# Nanobody replacements against a Parcubacteria NifU domain

Target, the NIF system FeS cluster assembly NifU N-terminal domain-containing protein from the Parcubacteria group: MDEEIYKENILDHNRNPHNREVLDEYDLRGGGTNPTCGDELELFVKLGEDGKVTHATFLGSGCAISQAGASMLTDKLKGLPGQGMTLAGLKLLAPGDIYSMLGIHISPGRVNCALLAYRALNDGLKNAKA

Starting nanobody, numbered sequentially rather than by an antibody scheme: QVQLVETGGGLVQAGGSLRLSCVASGGTSSIEVIGWFRQAPGKERDFVAGIDLDKGKLYYQDSVKGRFTISRDNAKNTVYLQMNSLKPEDTAVYYCKAAFKITGNYYEDNAVWGRGTLVTVSS

Predicted starting complex, target first:
């Protein structure tokens, strides 16, 4: 994959975030804080009757990578209509999947920014009703 | 250092069946979820089925529901994928993936992949 395409996508998501809003009805809510730079993020996920994500949103502030990461992750969770991830799929996400989603090299000093939305998702998963 | 090994792949005619095994070794008590994924040539790796090992809940992609069954044998640290009524579009390399219980350590991968096993369904 051409890294320049990924860099442009990150910039676009930062300038025009997808899914940046509060969600009134949700099944999962999680938060994350990046202690290095003070970034904060909340993630909201609603599951449909079939157990697939129907809505995924976030609120927060932070650097370009953390905001673009939240925008891209919420899109990934939702997928196309009817193609949202299952709860098992959410739990199977790992940091490597986030780095692949972003598509650029993430230096050690940027890891907390890159994973902020992922940490918020995991916080929500830890607190989810069984 | 959990390791996953898939077996049971092979060549089968449409309408046939195969059973895949995912054998886990190492510190397996930390595993929360095991899932099967598949990757057809030129395509992205897609979720097929998953099992939550703590609660026993099963998950299936719509295209395989009713044809594939995921199950486990805790004594053997093995998760199975029984694939019935196979179609040519099921042809792919099948991988298992294990996700560990969430602890708050985000610097390390919380999941591990197996090496894959090839399934070919001929018409």
């Amino acid at each position: 994959m051409d890294e320049e395409i990924y860099k442009e996508n990150i910039l676009d998501h930062n300038r025009n975030p997808h899914n940046r809003e509060v969600l009134d009805e949700y099944d999962l809510r999680g938060g994350g804080t990046n202690p290095t730079c003070g970034d904060e993020l909340e993630l909201f996920v609603k599951l449909g009757e079939d157990g697939k994500v129907t809505h995924a949103t976030f609120l927060g502030s932070g650097c370009a990578i953390s905001q673009a990461g939240a925008s891209m992750l919420t899109d990934k969770l939702k997928g196309l209509p009817g193609q949202g991830m299952t709860l098992a799929g959410l739990k199977l996400l790992a940091p490597g999947d986030i780095y692949s989603m972003l598509g650029i090299h993430i230096s050690p000093g940027r890891v907390n920014c890159a994973l902020l939305a992922y940490r918020a998702l995991n916080d929500g998963l830890k607190n989810a009703k069984a | 250092q959990v390791q996953l090994v898939e077996t049971g792949g092979g060549l089968v005619q449409a309408g046939g069946s195969l059973r895949l095994s995912c054998v886990a070794s190492g510190g397996t008590s930390s595993i929360e979820v095991i899932g099967w994924f598949r990757q057809a040539p030129g395509k992205e790796r897609d979720f097929v089925a998953g099992i939550d090992l703590d609660k026993g809940k099963l998950y299936y992609q719509d295209s395989v529901k009713g044809r594939f069954t995921i199950s486990r044998d805790n004594a053997k640290n093995t998760v199975y994928l029984q694939m019935n009524s196979l179609k040519p579009e099921d042809t792919a390399v099948y991988y298992c993936k294990a996700a560990f219980k969430i602890t708050g350590n985000y610097y390390e991968d919380n999941a591990v992949w197996g090496r894959g096993t090839l399934v070919t369904v001929s018409s």

All structures and binding outcomes here were predicted from models of the complex, not measured.

## V33→T + A99→I + D109→Q

In the starting binder, V33 of CDR1 lay against target K91 and L92, A99 of CDR3 also met L92, and D109 grazed target P95 and G96. Predicted affinity fell sharply. The mutant could not be placed reliably on the target. A polar threonine and a bulkier isoleucine may both have suited the greasy L92 poorly, but the replacements were not tested separately.

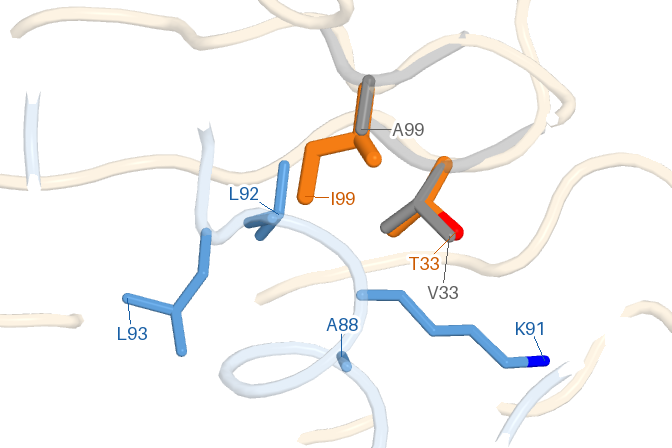
V33→T + A99→I superimposed near target A88, K91 and L92, with old side chains gray, new ones orange and target residues blue. The close-ups each come from a single predicted structure, whose polar contacts are dashed; only those that persist from model to model count as bonds in the text.

## K55→Y + A111→L

Binder K55 in CDR2 rested on target A130, and A111 in CDR3 brushed target L92 and A94. The pair was predicted to be deleterious. Y55 kept the A130 contact and L111 pressed more fully on L92 and A94, but binder A99 left L92 and Y107 lost its packing and hydrogen bond with target N112. The larger leucine may have pushed the rest of CDR3 out of place.

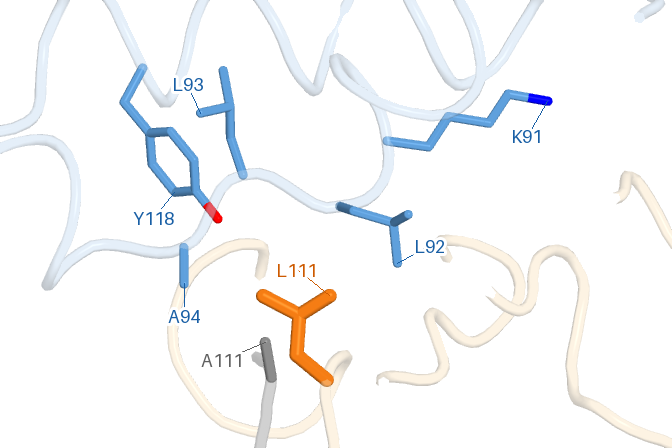
A111→L beside target L92, A94 and Y118.

## Y107→N + D109→Y

Both positions lie in CDR3, where Y107 contacted target V111 and hydrogen-bonded to N112, and D109 skimmed P95 and G96. Predicted affinity rose, and this mutant became the running best.

The binder shifted on the target. Y109 settled against target K91 and N122, while N107 only grazed N122 and K126. Binder E108 gained packing on target Y118 and a salt bridge to R119, whereas I102 and Y106 left N122. The benefit probably came from this rearrangement and cannot be assigned to either replacement.

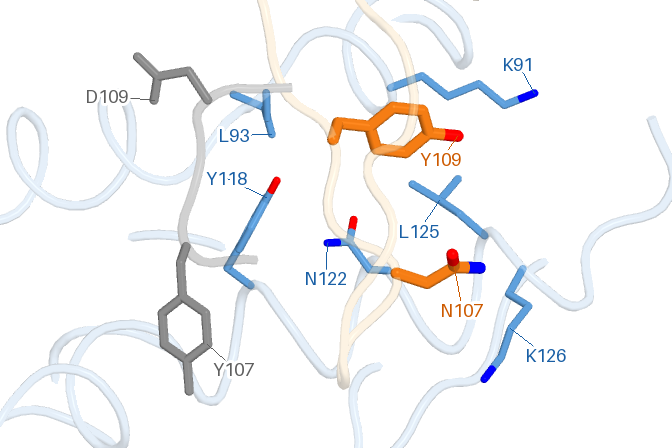
Y107→N + D109→Y superimposed near target K91, Y118, N122 and K126.

## Y106→R + A111→M

In CDR3 of the running best, Y106 leaned on target R119, and A111 lay at the edge of L92 and A94. The combination was predicted to be strongly deleterious, and no trustworthy binding mode emerged. Methionine, like the earlier leucine, may have been too large for position 111, although the arginine's share was unresolved.

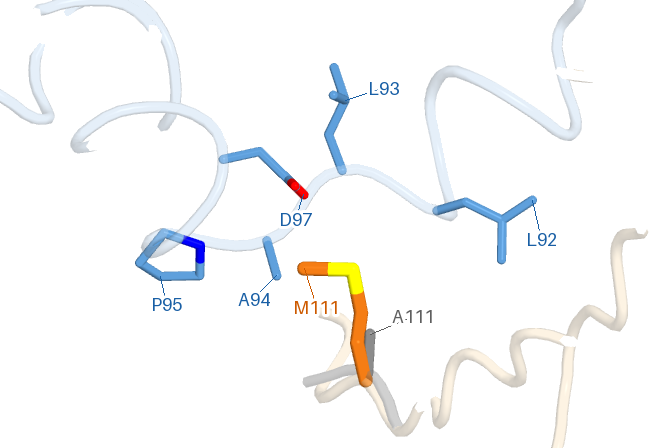
A111→M superimposed near target L92, A94 and D97.

## D52→N + Y106→W

Binder D52 in CDR2 formed a salt bridge with target K91, and Y106 contacted target R119. Predicted affinity dropped steeply. The model left the binder's position uncertain. Asparagine has nearly the shape of aspartate but no charge, so losing the ion pair was a plausible cause, with the bulky tryptophan possibly adding to it.

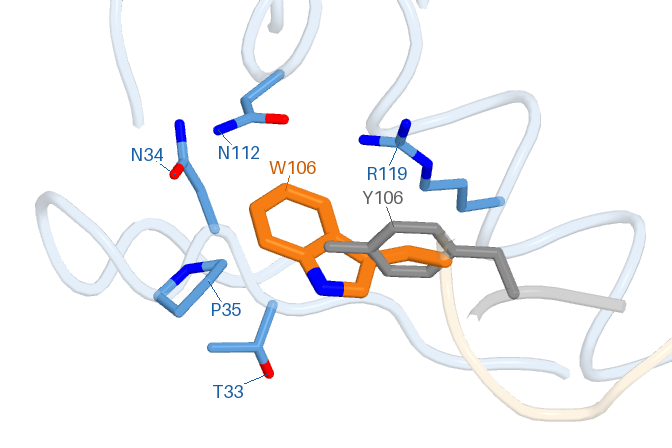
Y106→W near target P35, N112 and R119.

## V33→P + A99→R

Binder V33 sat against target A88, K91 and L92, and A99 against L92. These replacements were predicted to be highly deleterious. No dependable complex was obtained. Proline removes a backbone hydrogen-bond donor and arginine brings a long, charged side chain, and either could have disturbed the close nonpolar fit around L92.

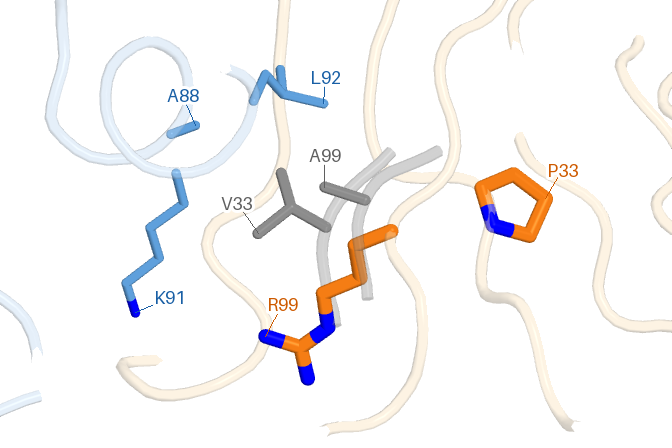
V33→P + A99→R superimposed near target A88, K91 and L92.

## F100→R + G104→A + Y109→E

Within CDR3, F100 and G104 had no lasting contact with the target, while Y109 lay on target K91 and N122. The set was predicted to be beneficial and was carried into the running best, alongside N107.

The binder shifted again. E109 hydrogen-bonded to the backbone of target G96, A104 grazed K126, and R100 stayed clear of the target. Binder E32 gained packing on target K91, K55 bonded to the backbone of A130, and I102 returned to N122, while E108 lost Y118 and R119. Glutamate can accept a hydrogen bond from an exposed backbone amide, and alanine may have stiffened the loop, but no single replacement could be credited.

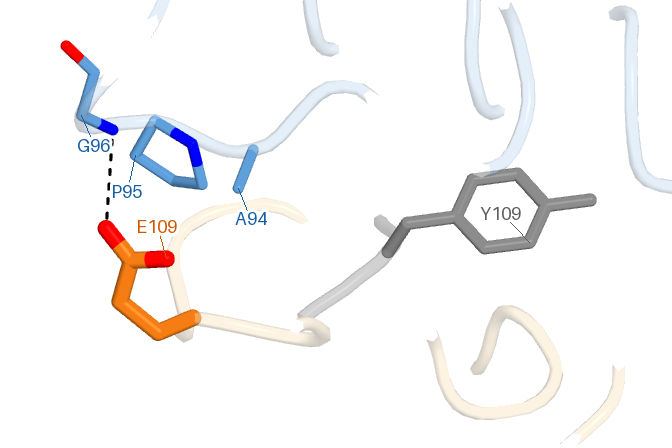
Y109→E superimposed near target A94, P95 and G96.

## V33→I + D52→E + E109→L

Binder V33 contacted target A88, K91 and L92, D52 paired with K91, and E109 bonded to the G96 backbone. Predicted affinity fell a long way.

I33 kept the same neighbors and E52 kept the salt bridge, but L109, whose side chain cannot hydrogen-bond, lost steady contact. Binder K55 and Y106 also lost hydrogen bonds to target A130 and D123, and Y59 left T86. Slightly larger residues at 33 and 52 may have displaced the binder just as the G96 anchor was removed.

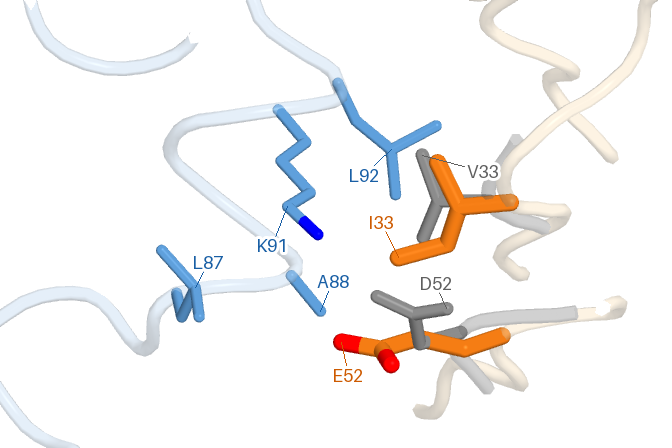
V33→I + D52→E beside target L87, A88, K91 and L92.

## R100→W + Y106→R

Binder R100 had no stable partner on the target, whereas Y106 lay against target R119, N122 and D123 and hydrogen-bonded to D123. Predicted affinity rose, and both replacements joined the running best.

Neither new side chain touched the target consistently. Binder N107 gained packing on target V111, while K55 lost its bond to A130 and I102 left L125. These contacts did not explain the gain, which may have involved the shape of CDR3. Because R106 was tolerated here, A111→M became the likelier cause of the earlier Y106→R + A111→M loss, though the background had changed.

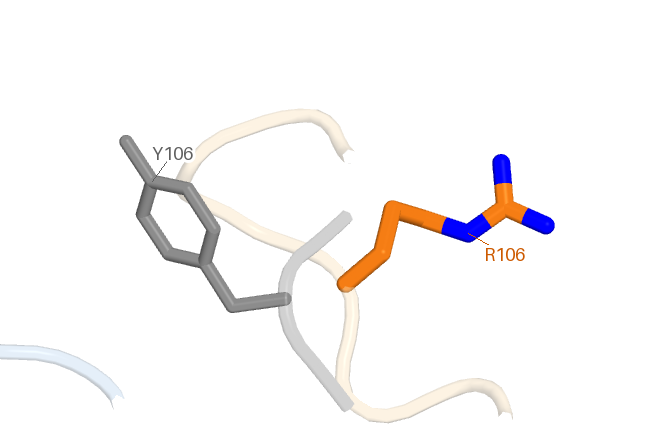
Y106→R superimposed, with no target residue close enough to be drawn.

## G50→R + I102→R + N110→M

Binder G50 in CDR2 just reached target A88. In CDR3, I102 rested on target N122 and N110 hydrogen-bonded to Y118. A large fall in predicted affinity followed, with no convincing placement of the binder. Arginine may have crowded A88 or been repelled by target K126, and methionine was a poor substitute for a hydrogen-bonding amide.

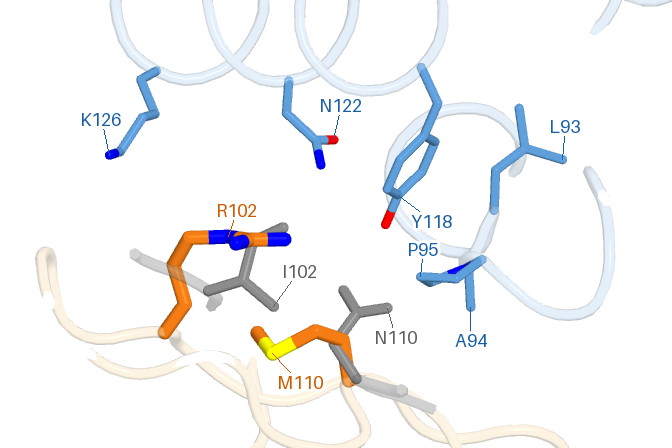
I102→R + N110→M superimposed near target Y118, N122 and K126.

## I34→T + A111→M

Binder I34 in CDR1 lightly touched target L92, as did A111, which also brushed A94. The pair was predicted to be severely deleterious. Its binding mode was unresolved. This again suggested limited room at 111, although a polar residue at 34, normally part of a nanobody's core, could also have unsettled the fold.

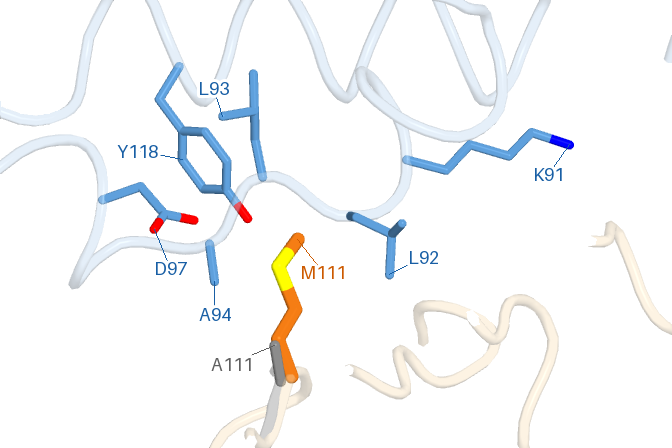
A111→M superimposed near target L92, A94 and Y118.

## G35→A + A99→P

Binder G35 at the end of CDR1 grazed target L92, and A99 lay directly against it. Predicted affinity fell heavily, and the model settled on no reliable orientation. Even an added methyl group might have filled space that L92 needed, while proline could have distorted the base of CDR3.

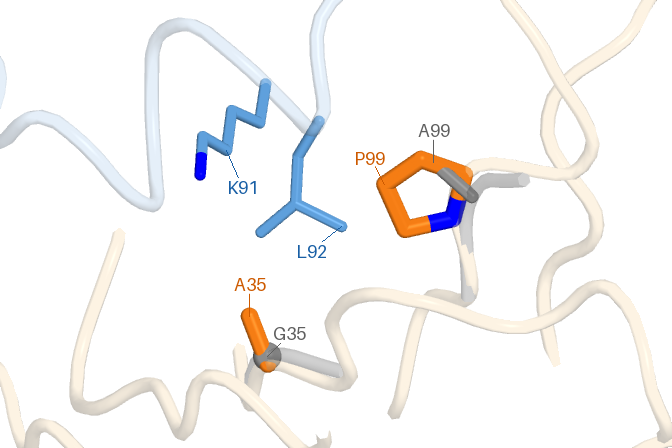
G35→A + A99→P superimposed near target K91 and L92.

## D52→Y + N110→F

Binder D52 made the salt bridge to target K91, and N110 made the hydrogen bond to target Y118. This mutant was predicted to be strongly deleterious. It yielded no credible complex. Neither aromatic residue could reproduce the interaction it replaced, and both needed more space, which probably accounted for the loss.

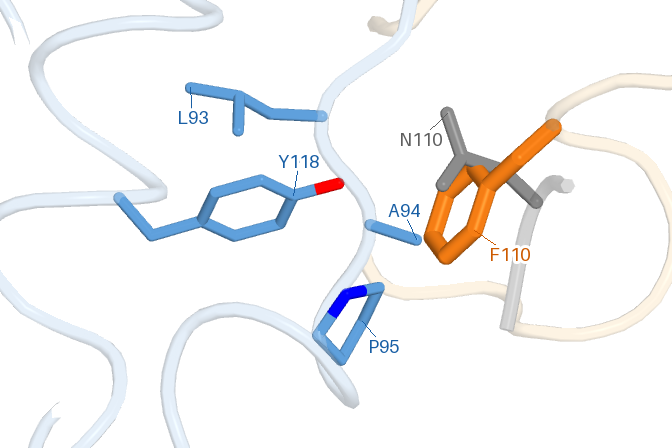
N110→F near target A94, P95 and Y118.

## D52→W + A104→Q

Binder D52 was paired with target K91, while A104 skimmed target R119 and K126. Predicted affinity declined sharply. W52 spread across target L87, A88, K91 and A130, binder K57 gained contact with A130, and Q104 made no steady contact. The broader packing apparently did not make up for the lost salt bridge, although the glutamine may have contributed to the decline.

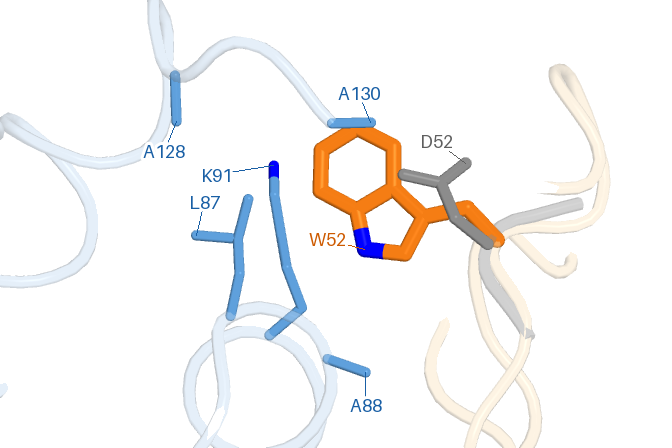
D52→W beside target L87, A88, K91 and A130.

## G35→A + E109→P

Binder G35 bordered target L92, and E109 hydrogen-bonded to the backbone of target G96. The two were predicted to be very deleterious, leaving the binder's placement in doubt. Proline could not supply glutamate's side-chain bond and would have constrained the loop. G35→A had now appeared in both this loss and an earlier one, but each time with a proline, so its own effect remained unknown.

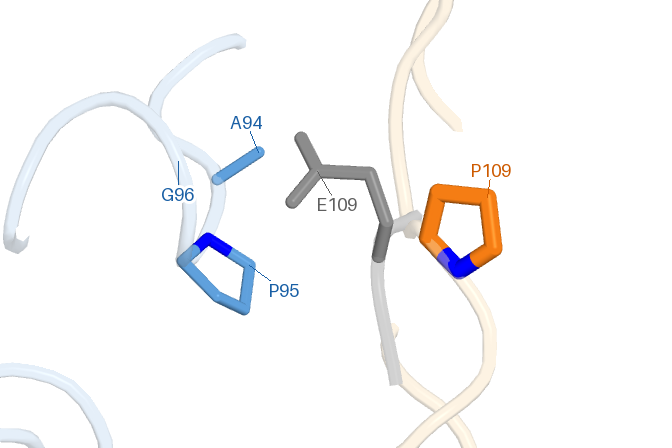
E109→P superimposed near target A94, P95 and G96.

## V33→L + A98→Y

Binder V33 fitted against target A88, K91 and L92, and A98 at the base of CDR3 only just met L92. Predicted affinity fell steeply. No well-defined complex resulted. Both replacements added bulk near L92, so crowding was a likely cause, either at the interface or within the nanobody.

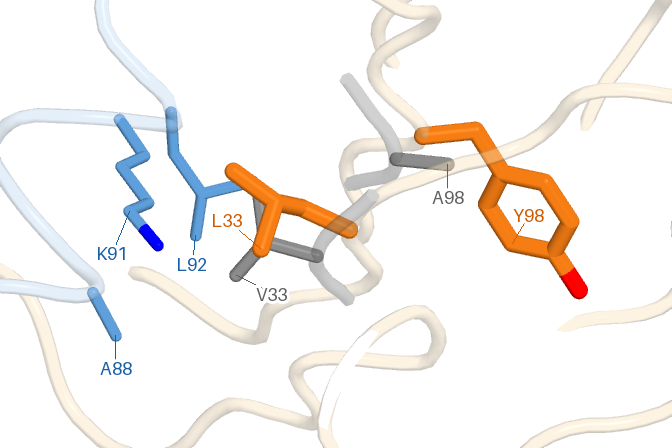
V33→L + A98→Y superimposed near target A88, K91 and L92.

## Overall best design

The best design was the mutant made by R100→W + Y106→R, and its predicted affinity was far above that of the starting binder. Relative to the start it carried F100→W + G104→A + Y106→R + Y107→N + D109→E, all in CDR3, and its interface was modeled with confidence.

Final sequence: QVQLVETGGGLVQAGGSLRLSCVASGGTSSIEVIGWFRQAPGKERDFVAGIDLDKGKLYYQDSVKGRFTISRDNAKNTVYLQMNSLKPEDTAVYYCKAAWKITANRNEENAVWGRGTLVTVSS

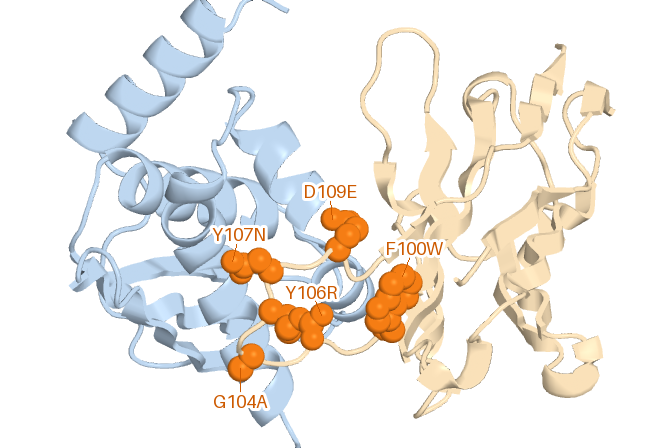
The whole final complex, with the target pale blue, the binder pale orange and side chains that differ from the start as orange spheres.

## What the predictions favor against this target

The predictions favored a close, largely nonpolar fit around target L92, supplied by binder V33, F37, A99 and the side chain of K97. Charge pairs flanked it: binder E32 and D52 with target K91, binder K97 with target D97, and binder D62 with target K52. K97 also bonded to the L92 backbone, and the binder's aromatic F47 and Y59 covered the target's T86 to A88 stretch.

In CDR3, the favored design used polar side chains for hydrogen bonds: E109 to the target G96 backbone, N110 to target Y118, and N107 to target N112 and R119. N107 also lay against target V111 and L115, and the nonpolar I102 against N122. Binder positions 100, 104 and 106 had little or no steady target contact in the final design and appeared the most open to change.

The predictions argued against adding bulk near target L92, particularly at binder positions 33, 99 and 111, and against replacing D52 or N110 or putting leucine or proline at 109. Extra packing did not ensure higher predicted affinity. Every mutant combined replacements, so these preferences were inferred from recurring patterns rather than isolated effects.